User: The target is the decarboxylase NovR, and the binder is a 94-residue minibinder.
Target sequence: MKPHQTFEAILSLRADLALALRAAAAQGLSEGVCNHFSVAVPGQEDWFLLNPRGLHWSEVQAADIVMCNAQGEQLAGRHEVEPTAMFIHAAVHRIARKSVVLHTHMPYATALTLTAARALDTTLSQTAMRFHGRLAVDPHYNGLALDMTEGERIAHAMHGADVVFLGNHGVIVCGERVDYAYDDLYYLERACQAQVLAASTGGPLMPVDAALAARVAEQTHGERLQSELFFASLRRTIGSEPS
Starting binder: EIKKAAQSVFSSSLLLELKEILSSDRRSKDQLRSIFSDMRNVVEAMAKEAEESGASKSEVKPYREIIDALDDLIDEDDEDDFVEAVERFIELFE

In silico complex, binder last:
């Protein structure tokens, strides 16, 4: 990748990541100033962009995004980064080789990490079926990720999956592009919500068979235009700098 | 020399965008600092890669001069001096 392409990618990714953070706040996926989204810089194998410490996600703009390397060093940005965020995201980008890493404590996905299954049942709803074959579960809660060792353990527990449910904690959703990963994050919470609500009725649930869920997953991933259209609508409705 | 090195990092459309941002209000100063910090990191990565590939000191020098100019810009706290420094930086590539 040529240097001007790398630089222009950084500008574009700053804008997209900031929009994803503001969208997450608007759509009920954030938790105060906690948690973190990051994206790897194309052409620079150990660089990634990460949200700043201490800003509410609804106020984050492209210039607020911080650039870090895989060693947890801050390369650019006027704001500090949360050390826990650096360790988890640096490990996931380095070990799992994921381009986009979105971590939240969004309510319904987190609620499922508190159950014996620890995760979404991808055979229950049409929305859940898009995740069939893409989930991992890390059942072990080891406290706060205060060093690289816990981040590395989490990254290995993903086993190459796009989504990991973190026992007693929250979720990580990964993707190739910010718009694809954000679309997955949004619909993951919707699928988890449906499962929690269905389970709350107290009756038995009615899954489809695994082969049908796999076919629906394949059909959904053949149609990424919908993810692009969703993110484009967020650009129009949420926008950029405050009006 | 320095112009050719800069053209490998900066597109013509970016230079026009910088001029447009520079003519706007105060929020553009933070945007420009962010842009220049990103530029600095990319140019530094280019210079290091060239050195590791056996480039001579004279081949790397234009990139190091761009880095020095960007560092001076990024470190400038005075608003009027910052605007003047950005204008001079842009002129290097015109």
């Amino acid at each position: 990748m040529k240097p001007h392409q790398t630089f222009e990618a950084i500008l574009s990714l700053r804008a997209d990541l900031a929009l994803a953070l503001r969208a997450a706040a608007a759509q009920g996926l954030s938790e105060g100033v906690c948690n973190h989204f990051s994206v790897a810089v194309p052409g620079q194998e150990d660089w990634f962009l990460l949200n700043p410490r201490g800003l509410h996600w609804s106020e984050v703009q492209a210039a607020d995004i911080v650039m870090c390397n895989a060693q947890g060093e801050q390369l650019a940005g006027r704001h500090e980064v949360e050390p826990t965020a650096m360790f988890i995201h640096a490990a996931v980008h380095r070990i799992a080789r994921k381009s986009v890493v979105l971590h939240t404590h969004m309510p319904y996905a987190t609620a499922l990490t508190l159950t014996a299954a620890r995760a979404l049942d991808t055979t229950l709803s049409q929305t859940a079926m898009r995740f069939h074959g893409r989930l991992a579960v890390d059942p072990h809660y080891n406290g706060l990720a205060l060093d690289m060792t816990e981040g590395e353990r989490i990254a290995h527990a993903m086993h190459g999956a796009d989504v990991v449910f973190l026992g007693n904690h929250g979720v990580i959703v990964c993707g190739e592009r910010v718009d694809y990963a954000y679309d997955d994050l949004y619909y993951l919470e919707r699928a988890c919500q449906a499962q929690v609500l269905a389970a709350s009725t107290g009756g038995p649930l009615m899954p489809v068979d695994a082969a049908l869920a796999a076919r629906v997953a394949e059909q959904t991933h053949g149609e990424r235009l919908q993810s692009e259209l969703f993110f484009a609508s967020l650009r129009r409705t949420i926008g950029s700098e405050p009006s | 020399e320095i112009k050719k090195a800069a053209q490998s990092v900066f597109s013509s459309s970016l230079l026009l965008e910088l001029k447009e941002i520079l003519s706007s209000d105060r929020r553009s100063k933070d945007q420009l600092r962010s842009i220049f910090s990103d530029m600095r990191n990319v140019v530094e990565a280019m210079a290091k890669e060239a050195e590791e590939s056996g480039a001579s000191k004279s081949e790397v020098k234009p990139y190091r001069e761009i880095i020095d100019a960007l560092d001076d810009l990024i470190d400038e706290d005075d608003e009027d001096d910052f605007v003047e420094a950005v204008e001079r930086f842009i002129e290097l590539f015109e």
Every structure and every binding outcome here is a computer prediction, not a measurement. The first variant combines p.Leu14Met and p.Asp38Lys. What do the old residues touch, and what happens?

Reply: In the starting design, Leu14 on helix 2 packs against the target's Phe7. Asp38, on helix 3, touches Phe7 and Ile10 and forms a salt bridge with the target's Arg14. Predicted affinity falls sharply with the two substitutions, so the starting design stays the incumbent. The model can't place this variant reliably, leaving no new contacts to read. A likely reason is charge: Lys38 would bring a positive group towards Arg14, where a negative one sat. Met14's share can't be separated.

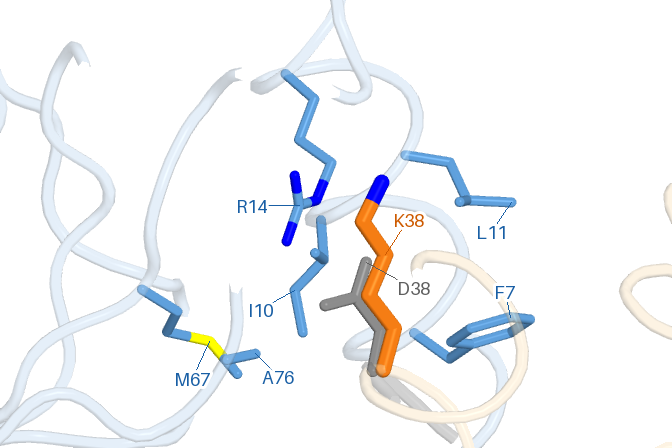
p.Asp38Lys laid onto the earlier design's pose, with the old side chain in gray, the new one in orange and target residues including Phe7, Ile10 and Arg14 in blue. Throughout, dashed lines are the polar contacts of just the one model drawn; a bond that most other predictions lack is treated as absent in the text.

User: And p.Ser13Gly together with p.Asp38Lys?

Reply: Ser13, on helix 2, only grazes the target's Glu8, while Asp38 has the contacts just described. This variant is predicted to impair binding severely, and the starting design remains the incumbent. Again there is no dependable pose. Lys38 is shared with the previous variant, which fits the idea of repulsion from Arg14, but glycine can also loosen a helix, so the blame isn't settled.

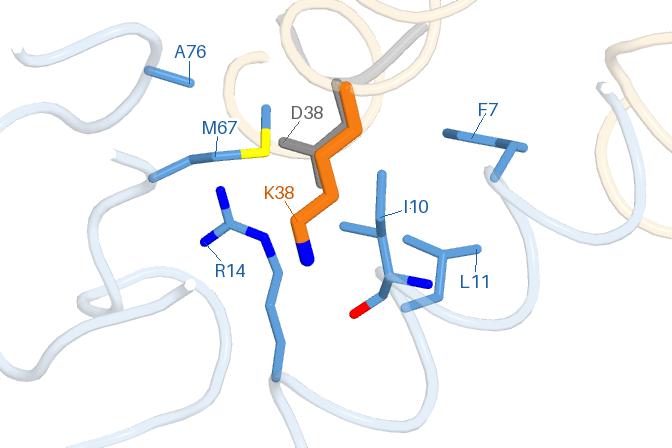
p.Asp38Lys laid onto the earlier design's pose, near the target's Phe7, Ile10 and Arg14.

User: Next, p.Met39Leu and p.Met46Ala, both on helix 3.

Reply: Met39 packs on the target's Phe7 and Met46 on its Pro3. The pair ranks better, and both substitutions are carried forward in a new incumbent. Leu39 still packs on Phe7 and Ala46 still reaches Pro3, although a salt bridge between the binder's Arg27 and the target's Glu241 disappears. Perhaps the stiffer leucine and the small alanine keep the nonpolar contacts at less cost than two flexible methionines. The variant doesn't show which of them matters more.

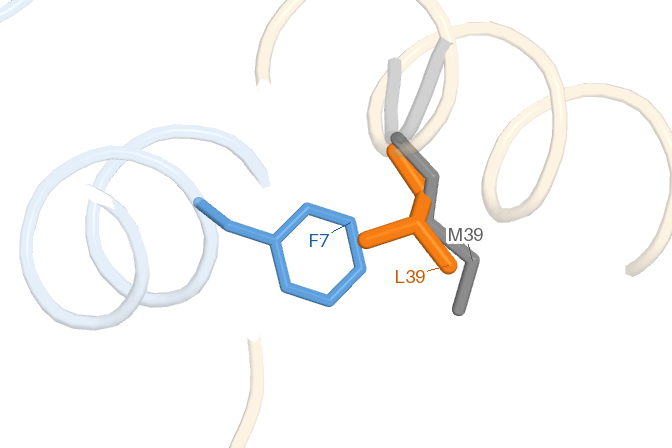
p.Met39Leu beside the target's Phe7.

User: On that incumbent, what about p.Phe10Val and p.Asn41Ala?

Reply: Phe10 sits in a loop and makes only slight contact with the target's His4. Asn41, on helix 3, packs on Trp47, Met67 and Leu75 and hydrogen-bonds to the backbone of Leu75. The double variant is a better predicted binder and becomes the incumbent. Val10 now packs on Phe7, while Ala41 keeps only Trp47. Elsewhere, Ser8 gains a backbone-to-backbone hydrogen bond with His4, and Leu14 and Ile35 now reach Leu11. The added nonpolar contact around Phe7 and Leu11 may outweigh what Asn41 gave up, though the two substitutions weren't separated.

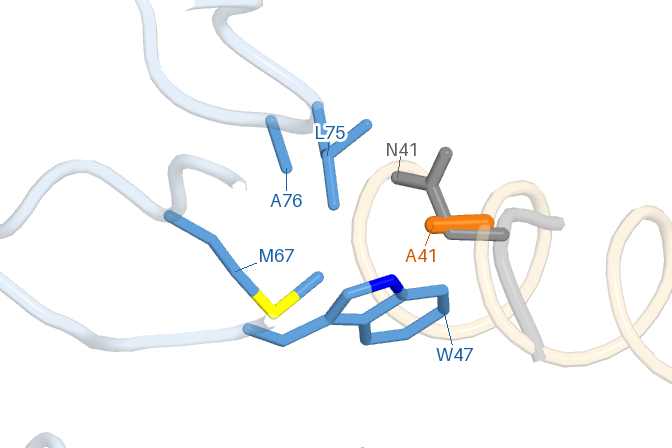
p.Asn41Ala near the target's Trp47, Met67 and Leu75.

User: Now p.Asp38Glu with p.Ala46Ile.

Reply: Asp38 touches Phe7, Ile10 and Arg14 and holds its salt bridge with Arg14, while Ala46 has only marginal contact with Pro3. The variant ranks worse, so neither substitution is kept. Glu38 retains the salt bridge but loses Phe7, and Ile46 packs on Pro3 while the binder's Val42 lets go of it. Glutamate has the same charge on a longer side chain, so length may matter here as well as charge, but Ile46 could also contribute.

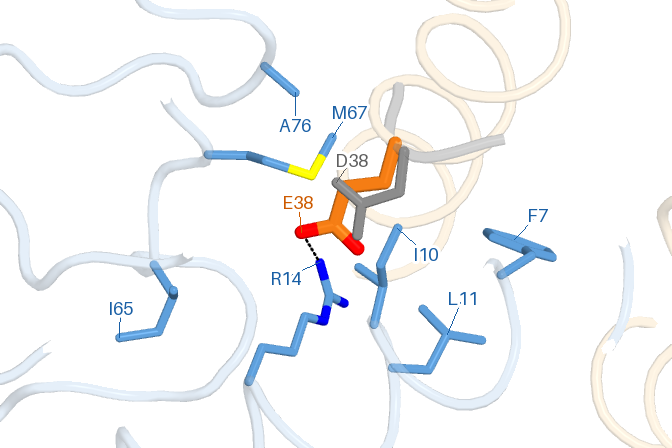
p.Asp38Glu near the target's Phe7, Ile10 and Arg14.

User: How does p.Ser11Arg with p.Leu14Phe do?

Reply: Ser11, in a loop, hydrogen-bonds to the target's Glu8, and Leu14 packs on Phe7 and Leu11. Predicted affinity is essentially unchanged, and the incumbent stays. Arg11 forms a salt bridge with Glu8 and packs on His4, while Phe14 covers the same two residues as Leu14. The new chemistry suits its surroundings, with opposite charges at 11 and a nonpolar group at 14, but appears to replace adequate contacts rather than add a net gain.

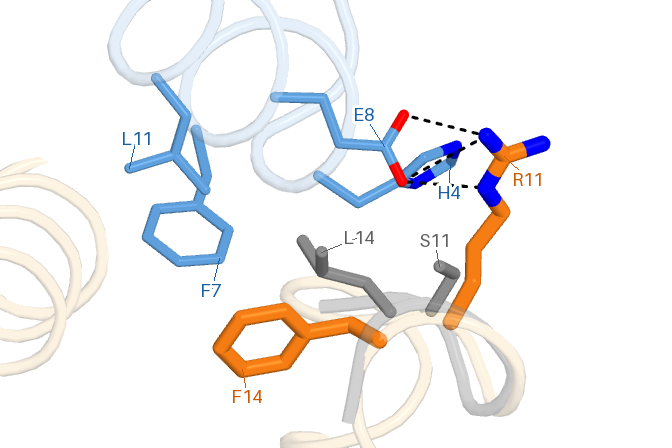
p.Ser11Arg and p.Leu14Phe near the target's His4, Phe7, Glu8 and Leu11.

User: What about p.Asp38Gln and p.Leu39Lys?

Reply: Asp38 carries the Arg14 salt bridge, and its neighbour Leu39 packs on Phe7. Together, the substitutions are predicted to destabilize the complex strongly, and the incumbent is unchanged. No trustworthy pose emerges. Glutamine has no charge to pair with Arg14, and lysine is a poor match for a nonpolar contact with Phe7. Either loss could be responsible.

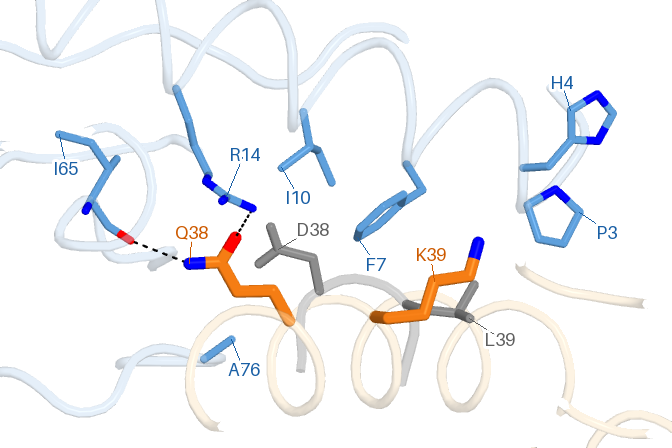
p.Asp38Gln and p.Leu39Lys near the target's Phe7, Ile10 and Arg14.

User: Then p.Val9Lys and p.Val10Ile?

Reply: Val9, at helix 1, packs on Pro3, and Val10, in the loop, packs on Phe7. This is a poorer predicted binder, so both valines stay. Lys9 finds no lasting contact, and Ile10 just brushes Pro3 and His4. Ser8's backbone bond to His4, Ser11's hydrogen bond to Glu8 and Leu14's contact with Leu11 all vanish too. Swapping a nonpolar residue for a charged one beside Pro3 may have disturbed this whole segment, but Ile10's part is unresolved.

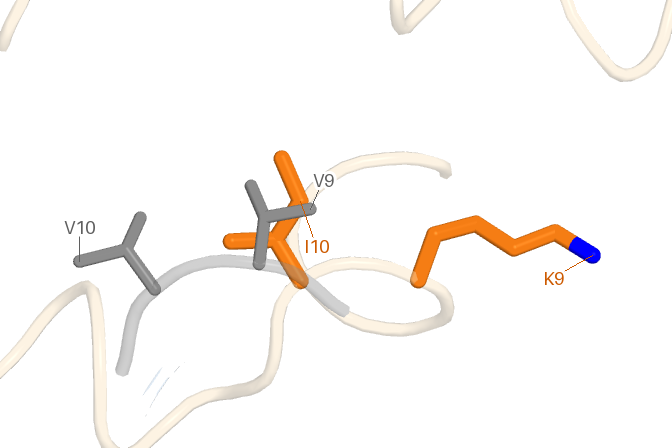
p.Val9Lys and p.Val10Ile, with the old binder laid onto the new pose and no target residue close enough to be drawn.

User: Try three at once: p.Ser8Thr, p.Asp38Gly and p.Ala45Leu.

Reply: Ser8, on helix 1, holds His4 through its backbone, Asp38 pairs with Arg14, and Ala45, on helix 3, packs on Trp47. The triple variant is predicted to impair binding, and none of it is adopted. Thr8 keeps the backbone bond, and Leu45 adds Gln44 to Trp47. Gly38, however, has only faint contacts and no salt bridge. New contacts with Ala63 and Ala76 arise elsewhere, yet they don't compensate. Losing the charge opposite Arg14 is the plainest explanation, though not an isolated one.

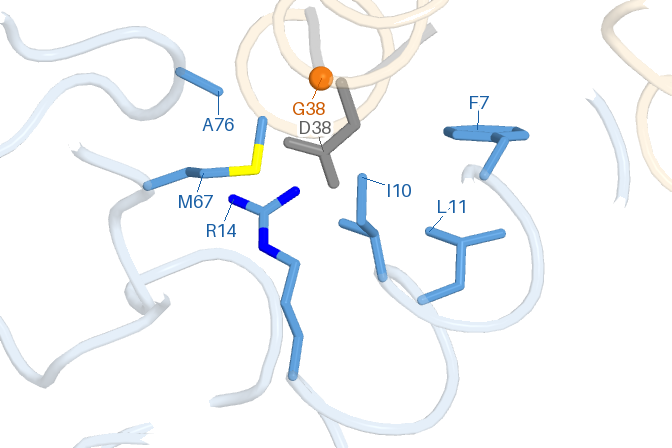
p.Asp38Gly near the target's Phe7, Ile10 and Arg14.

User: And p.Ser8Leu with p.Leu39Trp?

Reply: Ser8 offers that backbone bond to His4, and Leu39 packs on Phe7. Predicted affinity drops steeply, and the incumbent holds. Trp39 still packs on Phe7, but Leu8 has no stable contact, Val10 loses Phe7 and Leu14 loses Leu11. Tryptophan is much bulkier than leucine and may push neighbouring contacts apart; the effect of Leu8 can't be told from it.

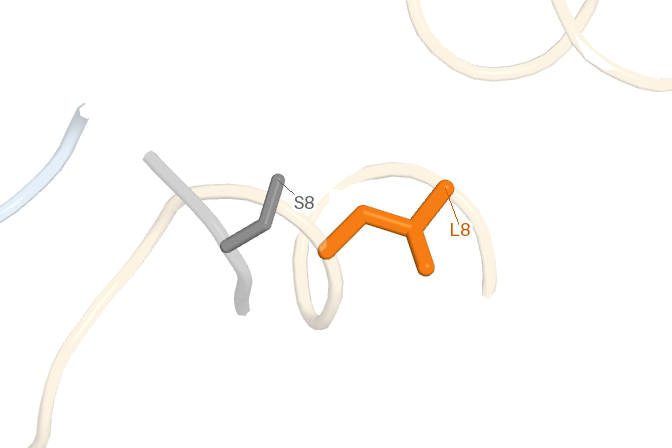
p.Ser8Leu, with no target residue close enough to be drawn.

User: Another triple: p.Asp30Asn, p.Asp38Glu and p.Ala41Lys, all on helix 3.

Reply: Asp30 packs on and forms a salt bridge with the target's Arg78, Asp38 does likewise with Arg14, and Ala41 packs on Trp47. The variant ranks far worse and is dropped. Its pose is too uncertain to interpret. Asn30 gives up a negative charge near Arg78, and Lys41 puts a long, charged chain where a small nonpolar one met Trp47. Any of the three may contribute.

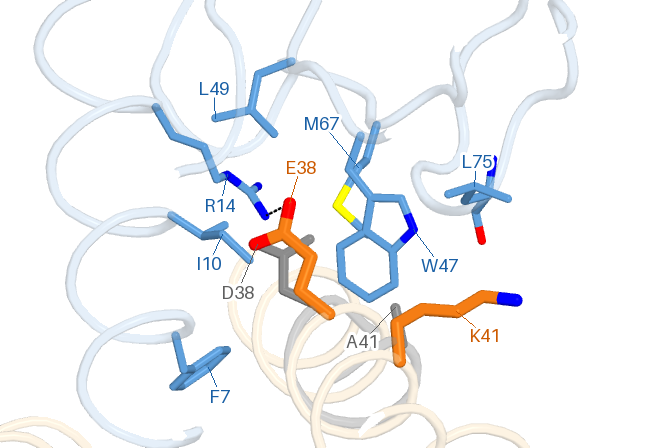
p.Asp38Glu and p.Ala41Lys near the target's Arg14, Trp47 and Met67.

User: What do p.Ser8Glu and p.Ala45Val do?

Reply: Ser8 bonds to His4 by its backbone, and Ala45 packs on Trp47. The variant ranks level with the incumbent, which therefore stays. Glu8 keeps the backbone bond and Val45 keeps Trp47. With both contacts preserved, a neutral result is unsurprising.

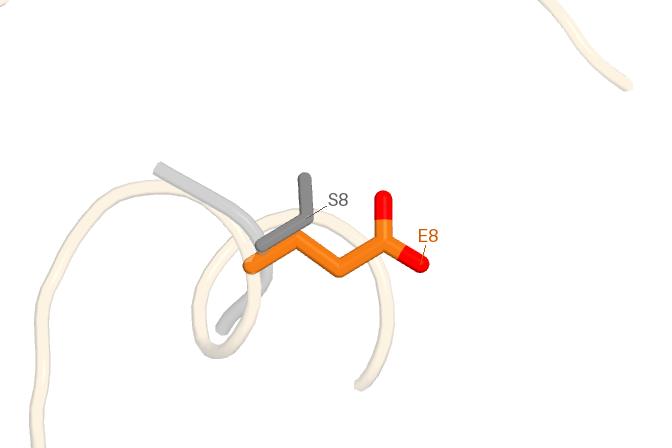
p.Ser8Glu, with no target residue close enough to be drawn.

User: Now p.Gln7His, p.Asp30Ile and p.Glu84Ala.

Reply: Gln7, on helix 1, and Glu84, on helix 5, have no steady target contact. Asp30 packs on Arg78 and forms a salt bridge with it. The triple variant is predicted to stabilize the complex, and all three substitutions enter the new incumbent. Ile30 still packs on Arg78 without the salt bridge, His7 and Ala84 remain clear of the target, and two contacts disappear: Val9 with Pro3, and Ser34's hydrogen bond with Arg14. The listed contacts don't explain the gain, and it can't be assigned to one substitution.

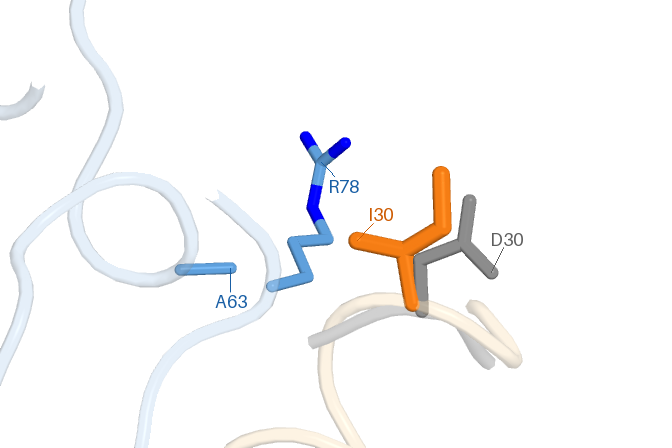
p.Asp30Ile near the target's Ala63 and Arg78.

User: Does p.Arg26Lys with p.Ser37Val change anything?

Reply: Arg26, in a loop, has no steady contact, and Ser37, on helix 3, barely meets Ala76. The variant is predicted to bind about as well as the incumbent, which is retained. Lys26 still makes no contact, Val37 packs on Ala76, and Ala46 regains Pro3. These small nonpolar additions seem to bring little at the edge of the interface.

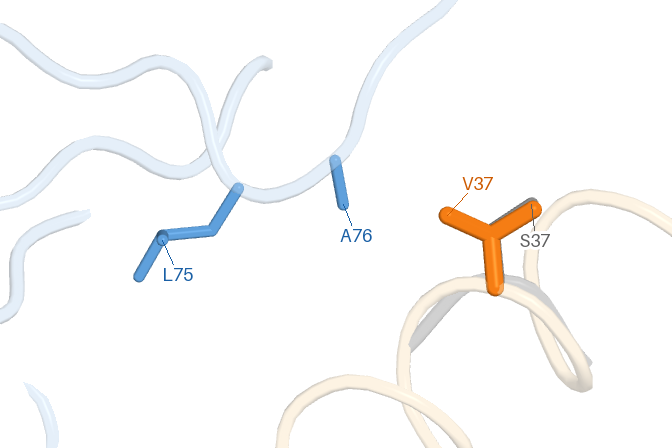
p.Ser37Val near the target's Leu75 and Ala76.

User: And p.Ser8Lys with p.Ile35Thr?

Reply: Ser8 makes its backbone bond to His4, and Ile35, on helix 3, packs on Phe7 and Leu11. This one is a poorer predicted binder, and the incumbent stands. Lys8 keeps the backbone bond, Thr35 still touches both target residues, and Val9 packs on Pro3 again. Threonine is more polar than isoleucine, which may weaken a nonpolar contact, but Lys8 changed alongside it.

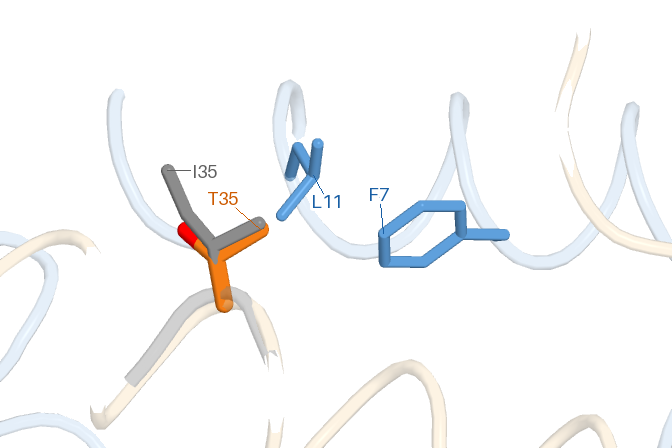
p.Ile35Thr near the target's Phe7 and Leu11.

User: Which design is best overall, and what does this target want from a binder?

Reply: The best is the incumbent carrying p.Gln7His, p.Phe10Val, p.Asp30Ile, p.Met39Leu, p.Asn41Ala, p.Met46Ala and p.Glu84Ala. Its predicted affinity is far above that of the starting design.
Final binder: EIKKAAHSVVSSSLLLELKEILSSDRRSKIQLRSIFSDLRAVVEAAAKEAEESGASKSEVKPYREIIDALDDLIDEDDEDDFVAAVERFIELFE

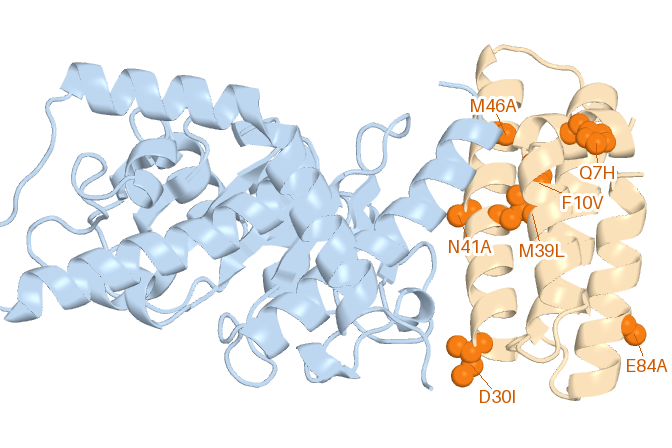
The whole final complex, with the target in pale blue, the binder in pale orange and the side chains that differ from the start as orange spheres.

The predictions favor a nonpolar surface around the target's Phe7 and Leu11, built from Val10, Leu14, Ile35, Leu39 and Val42. Phenylalanine also looks tolerable at 14, but lysine or tryptophan at 39 appeared only in much poorer predicted binders.

Position 38 favors aspartate, facing Arg14. Lysine, glutamine, glycine and glutamate there all came with predicted losses, always beside other substitutions; lysine, which reverses the charge, did so with two different partners.

Against Trp47, small nonpolar residues suit 41 and 45: alanine serves at both, valine seems equally good at 45, and lysine at 41 is best avoided. At 30, isoleucine packs on Arg78 in the best design, so a salt bridge there doesn't seem essential.

Near the target's first helix, Ser8 contributes through its backbone, so several side chains can keep that bond, though leucine lost it. Position 11 should be able to engage Glu8, as serine or arginine does. Because every variant combined substitutions, these are leanings for single positions, not proofs.